How does a small helical protein hold on to a surface that is part greasy and part charged? The site here, on a DUF982 domain-containing protein from Antarcticirhabdus aurantiaca, is mostly helical, with leucines, alanines and a phenylalanine lying among arginines and acidic residues.

Target sequence: MGHSRFKKPVRVAVGLQAPRNIETPLQAYSFLTEHAGDYQTLPHRLARQACLGAIEGGFDAETARAAFVGFARRAGILAPEVDDVVAARAMQSHSGQPLS

Starting binder, a 94-residue minibinder: HKKKKDKDLDEVILFFLEILDFFKEHPKDPEAIKNFLEDFEKIIKEDPDEDDEEVKELLDMLDDLRHDLGKNPKDVIEFYERRAERLVRRRRAR

Predicted structure:
């Protein structure tokens, strides 16, 4: 098996794309690397470094998760968790009965 | 040049505060925290405008926190949260 997994997925949504679950430091690192040209910020670089360290086994995976969440929040791409999505859909969805 | 760098520094301080909240609520091996702070310092120092007084103040906080971490990091982290919050308040006052 690879190495660490996040105890809880991080959901991200880039633009109009469907949200993605990021479940491991490797997945987070791949995301950060894929989008390196779009974000040239300190949170992006810090999150990428932390995830790399977790992949290599020298850094705590939950701390890497927190750095990735912090990046995602500052970048405006952090999406609600699955449980939060279900709750928000029940409250905000048009099944929440806006009745126009 | 200060307008964009002021906004960028605010985002970095807010990111720092968010990470400190994580460390405070999920106590970790102090070595992992120190390693993250060291990377944080290195990345800030790569910014060409590191002569800014408030950037230096943030770097001092990171360095001091890294050296002050001990067996009970929650109290130490809380102290530096207050310092970072004071820095944000000063920036907002101008």
């Amino acid at each position: 098996m690879g190495h660490s997994r996040f105890k809880k997925p991080v959901r991200v949504a880039v633009g109009l794309q469907a949200p993605r679950n990021i479940e491991t430091p490797l997945q987070a690192y791949s995301f950060l690397t894929e989008h390196a040209g779009d974000y040239q910020t300190l949170p992006h670089r810090l999150a990428r470094q932390a995830c790399l360290g977790a992949i290599e086994g020298g850094f705590d995976a939950e701390t890497a998760r927190a750095a990735f969440v912090g990046f995602a929040r500052r970048a405006g791409i952090l999406a609600p968790e699955v449980d939060d999505v279900v709750a928000a859909r029940a409250m905000q969805s048009h099944s929440g009965q806006p009745l126009s | 040049h200060k307008k964009k760098k002021d906004k960028d520094l605010d985002e970095v301080i807010l990111f720092f505060l968010e990470i400190l909240d994580f460390f405070k609520e999920h106590p970790k091996d102090p070595e992992a925290i120190k390693n993250f702070l060291e990377d944080f310092e290195k990345i800030i120092k790569e910014d060409p405008d590191e002569d800014d007084e408030e950037v230096k103040e943030l770097l001092d906080m990171l360095d001091d926190l890294r050296h002050d971490l001990g067996k009970n990091p929650k109290d130490v982290i809380e102290f530096y949260e207050r310092r970072a919050e004071r820095l944000v308040r000063r920036r907002r006052a101008r």

Every structure and binding change here comes from computation, and none was measured in a lab. Each round makes substitutions in the template, the best binder so far, and is judged against it.

Problem: What happens with F22->L and D39->Y? The binder's F22, in helix 1, rests on target E62, T63 and A66, while D39, in helix 2, grazes target L46 and Q49.

Solution: The pair is predicted to be harmful. No reliable pose emerges, and either substitution could be responsible.

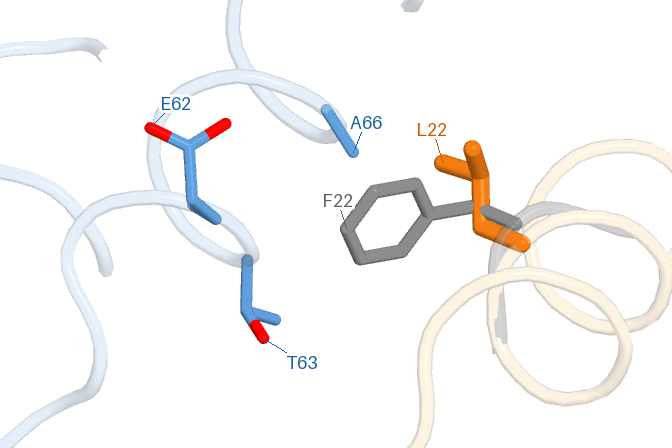
F22->L overlaid on the template's pose, with the old side chain gray, the new one orange and target E62, T63 and A66 blue. Throughout, dashed lines are the polar contacts of just the one model drawn; the description keeps to bonds found in a majority of the models.

Problem: What does E46->Y do? This helix 2 glutamate forms a salt bridge with target R45.

Solution: The variant is predicted to bind worse, and its placement is uncertain. Tyrosine has no charge to offer the arginine, which probably accounts for the loss.

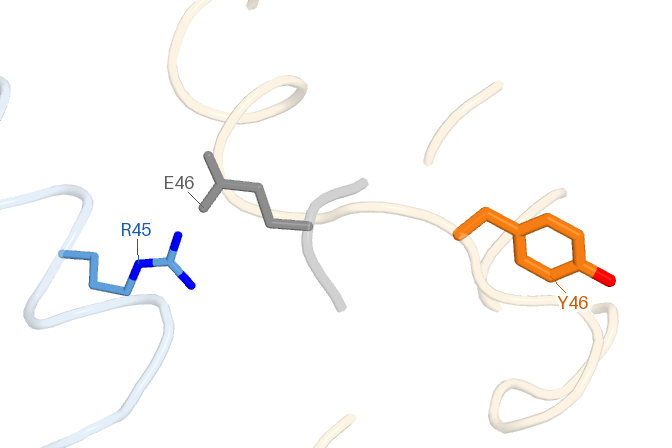
E46->Y overlaid on the template's pose, beside target R45.

Problem: How does V12->W combine with F22->L? In helix 1, V12 touches target L42, and F22 covers target E62, T63 and A66.

Solution: Together they are expected to reduce affinity, with no dependable pose. Tryptophan may crowd L42, or leucine may cover less than the ring does.

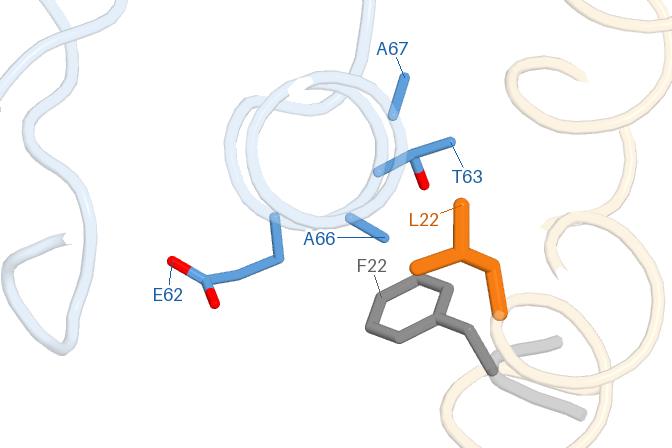
F22->L overlaid on the template's pose, near target E62, T63, A66 and A67.

Problem: What about E11->R with L14->K? Both helix 1 residues meet target R74, E11 through a salt bridge and L14 through packing.

Solution: The combination is predicted to be deleterious. Its pose is unresolved, but added positive charges beside an arginine plausibly repel it.

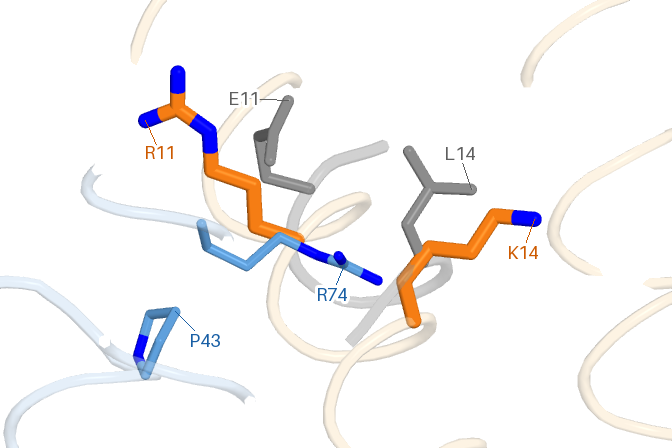
E11->R and L14->K with target P43 and R74.

Problem: What follows from I43->P and I44->D in helix 2? I43 lies against target R45 and L46, while I44 has no consistent target contact.

Solution: This variant is predicted to bind far worse and cannot be placed with confidence. Proline may disrupt the helix, and aspartate puts a charge where a hydrophobic group was, but their effects cannot be separated.

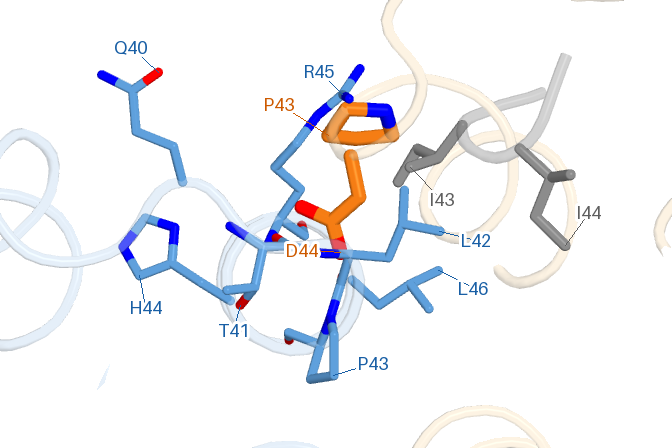
I43->P and I44->D overlaid on the template's pose, along target Q40 to L46.

Problem: What does E11->R do alone? It replaces the glutamate paired with target R74.

Solution: Affinity is expected to fall, again without a trustworthy pose. The charge reversal needs no help from L14->K to do this, likely because it sets arginine against arginine.

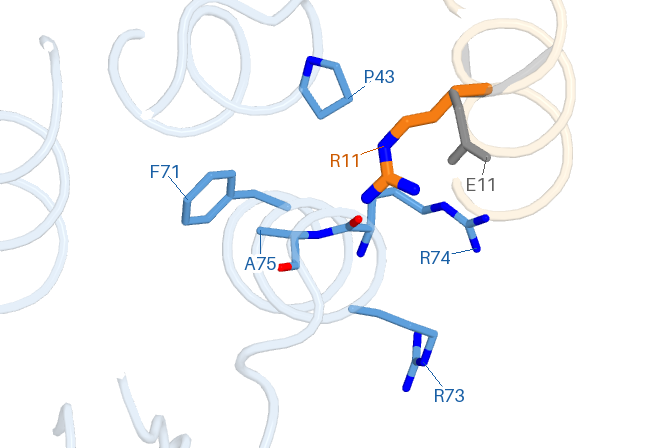
E11->R overlaid on the template's pose, near target P43, F71, R73, R74 and A75.

Problem: And E11->P, at the same salt bridge to target R74?

Solution: Proline is also predicted to be harmful, and the pose is in doubt. It removes the charge pair and lacks the backbone NH that a helix uses for hydrogen bonding, so helix 1 may be distorted too.

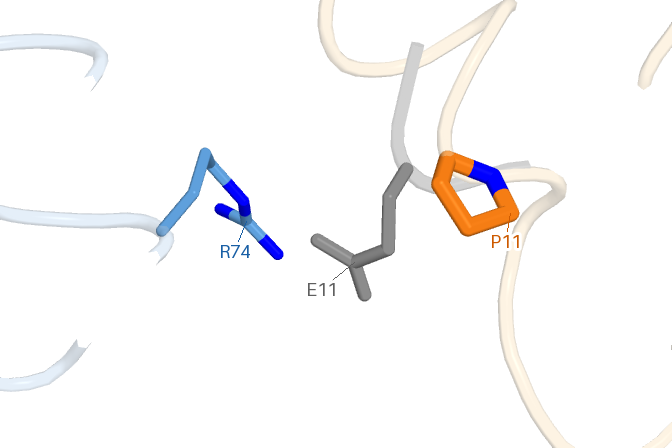
E11->P overlaid on the template's pose, beside target R74.

Problem: How do V12->F and F36->I fare? V12 contacts target L42, and F36, in helix 2, sits against target L46 and F59.

Solution: The model predicts worse binding and settles on no firm pose. One side chain grows while the other loses its ring, and either could spoil the fit.

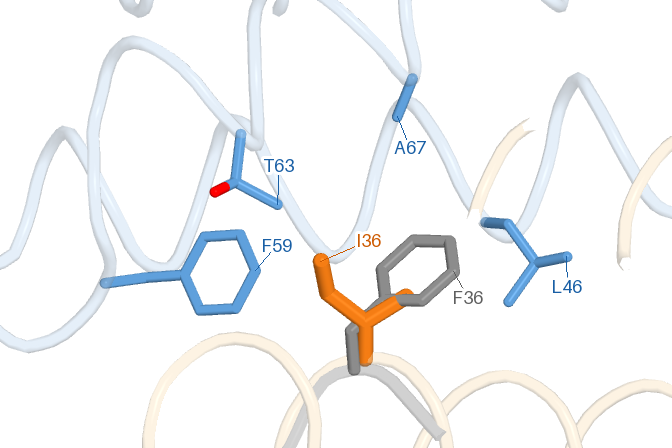
F36->I overlaid on the template's pose, among target L46, F59, T63 and A67.

Problem: What does D39->M do? The aspartate makes only glancing contact with target L46 and Q49.

Solution: It is predicted to be highly beneficial, and this variant becomes the template. M39 nestles against target L46, Q49, A50 and F59. Elsewhere, binder I19 gains target A67, and binder F15 loses target R74. A flexible, nonpolar chain probably suits this largely hydrophobic patch better than a short acid, which is costly to strip of water.

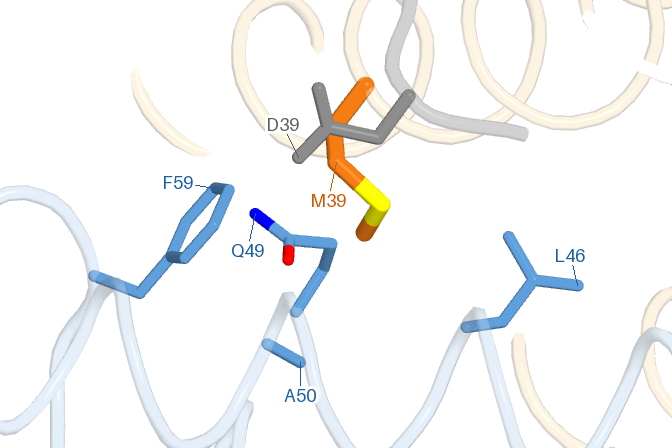
D39->M with target L46, Q49, A50 and F59.

Problem: With M39 in place, what do K5->I and F40->L do? K5, in helix 1, has no lasting target contact, and F40, in helix 2, leans on target L46.

Solution: They are expected to reduce affinity sharply. L40 still meets L46 and I5 brushes target L42, but the binder shifts: E11 and L14 lose target R74, and F15 loses target G70. A smaller side chain at 40 might reseat the helices, though K5->I could also contribute.

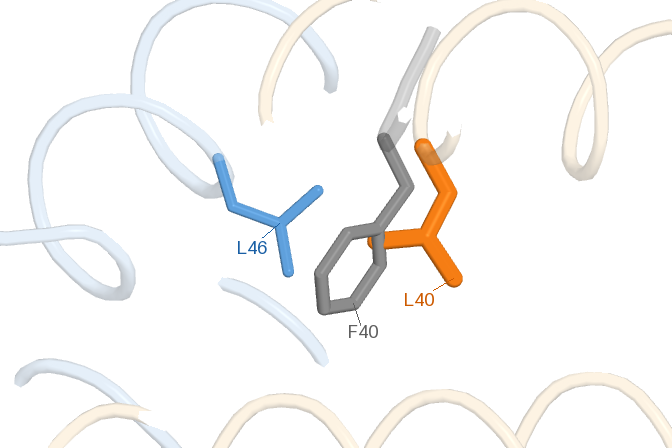
F40->L beside target L46.

Problem: What comes of V12->Y with N35->S? V12 adjoins target L42, while N35, in helix 2, just reaches target F59.

Solution: Much worse binding is predicted, with no credible pose. Every aromatic tried at 12 has now accompanied a predicted loss. That suggests limited room, although each came with a second substitution.

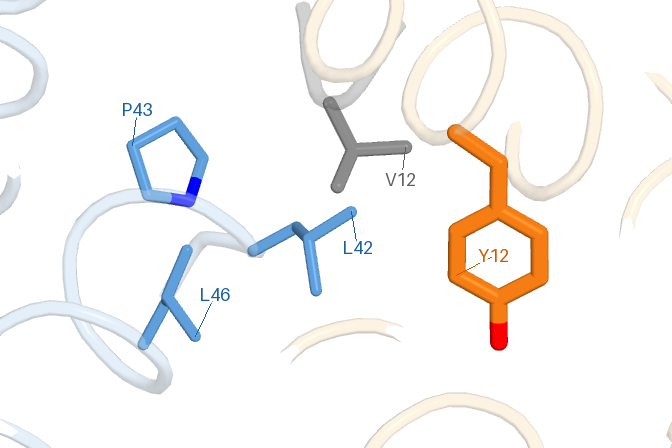
V12->Y with target L42, P43 and L46.

Problem: What is the effect of I19->S? This helix 1 isoleucine covers target A66 and A67.

Solution: Serine is predicted to be strongly deleterious. It only skims target T63, and the binder moves. Its K4 hydrogen-bonds to the backbone of target R74, K7 contacts R74 and D8 meets target P43, while E11 and L14 lose R74 and F15 loses P43. A small polar group probably leaves the alanines without a hydrophobic partner.

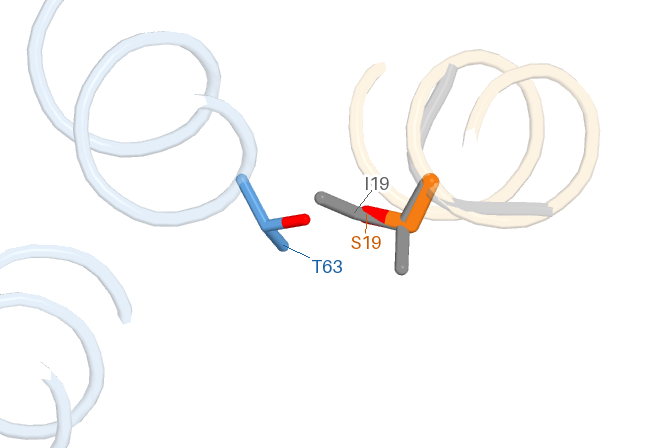
I19->S near target T63, with the old binder overlaid on the new pose.

Problem: What about E46->D with D47->M? E46 pairs with target R45, and D47, in the loop after helix 2, lightly touches target L42 and R45.

Solution: The pair is predicted to be very harmful. Yet D46 keeps the salt bridge and M47 settles against L42, so the contacts do not explain the result.

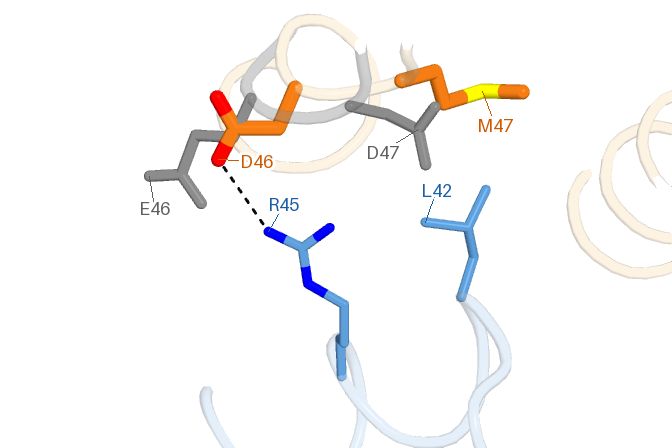
E46->D and D47->M with target L42 and R45.

Problem: What does E18->D do? This helix 1 glutamate lies along target R73 and forms a salt bridge with it.

Solution: The change is predicted to be neutral, and the template keeps E18. D18 gives up the packing but forms salt bridges to target R73 and R74. Charge seems to matter more here than length.

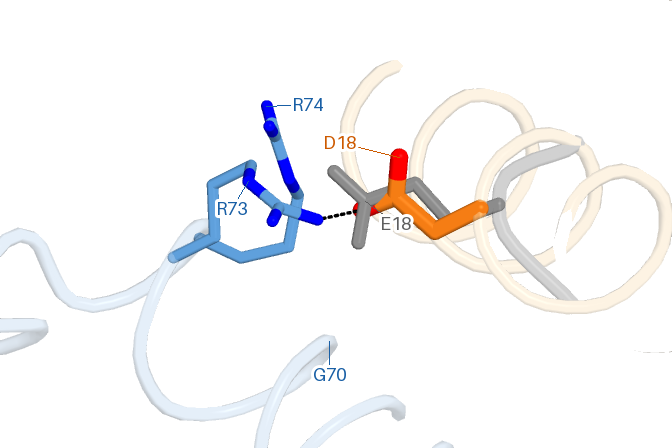
E18->D with target G70, R73 and R74.

Problem: How do L14->N and F36->N fare? L14 rests on target R74, and in this template F36 contacts target F59, T63 and A67.

Solution: They are expected to reduce affinity. N14 only grazes target R73, and N36 retains just F59. The binder slides, with K4, K7 and D8 gaining the same contacts as under I19->S, while E11 loses target R74 and F15 loses target P43 and G70. Lost hydrophobic surface at either position is a plausible cause.

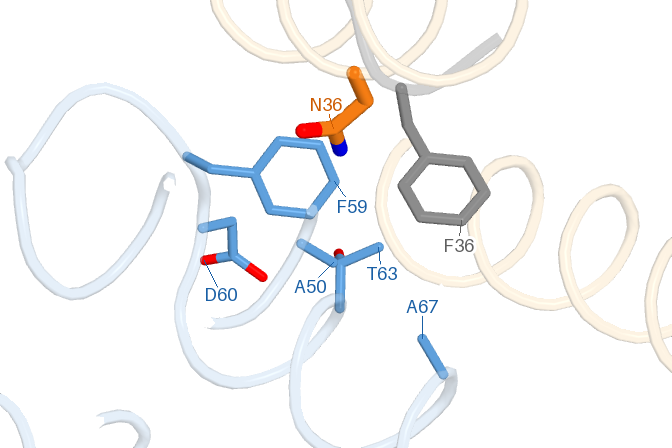
F36->N among target A50, F59, D60, T63 and A67.

Problem: What happens with K5->T and E18->M? K5 has no regular target partner, while E18 is paired with target R73.

Solution: This variant is predicted to bind much worse. T5 also stays clear of the target, and M18 trades R73 for target G70. The missing salt bridge is the likelier cause, consistent with aspartate being tolerated, but K5->T is not ruled out.

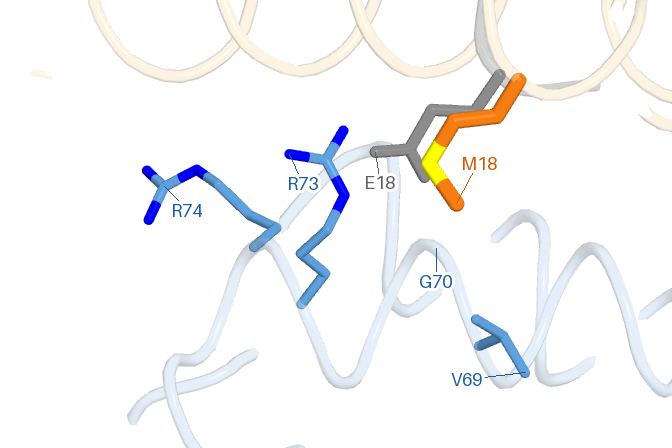
E18->M with target V69, G70, R73 and R74.

Problem: What do E11->S and I19->M do together? E11 forms its salt bridge with target R74, and I19 lies over target A66 and A67.

Solution: The pair is predicted to be helpful and becomes the template. S11 touches R74 without a charge pair, and M19 still covers both alanines. Binder V12 gains target P43 and I44 gains target L42, while M39 loses target A50. Neither substitution can be credited alone. Methionine may mold better to the surface, and the salt bridge at 11 appears dispensable here, so the trouble with arginine and proline may lie in repulsion and helix strain.

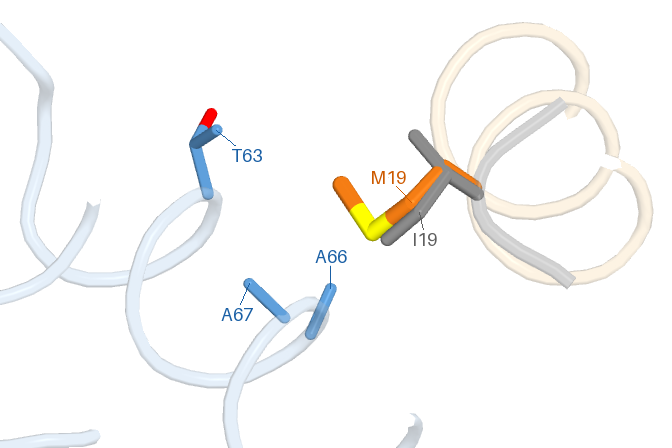
I19->M with target T63, A66 and A67.

This last template is the best design overall. It carries E11->S, I19->M and D39->M, has a confidently modelled interface, and is predicted to bind far better than the start.

Final binder: HKKKKDKDLDSVILFFLEMLDFFKEHPKDPEAIKNFLEMFEKIIKEDPDEDDEEVKELLDMLDDLRHDLGKNPKDVIEFYERRAERLVRRRRAR

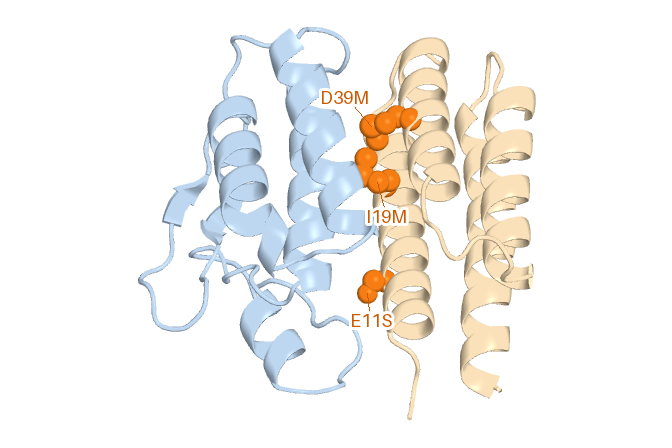
The final complex, with the target pale blue, the binder pale orange and the side chains that differ from the start as orange spheres.

What does this target want? The predictions favor a hydrophobic face spread across two binder helices. In helix 1, V12 meets target L42 and P43, F15 spans P43, L46, A67 and G70, M19 covers A66 and A67, and F22 and F23 rest around T63. In helix 2, F36, M39, F40 and I43 cover the stretch from target R45 and L46 to F59. The clearest single lessons are a flexible nonpolar chain at 39 and hydrophobic bulk at 19.

Around that face, the predictions favor acids at binder 18 and 46, opposite target R73 and R45, with either glutamate or aspartate serving at 18. Target R74 is met by L14 and, alongside M19, a small serine at 11. They disfavor positive charge at 11, proline in the contacting helices and serine at 19. Aromatics at 12 and smaller replacements for F22, F36 or F40 also look best avoided, though these were only seen alongside other substitutions.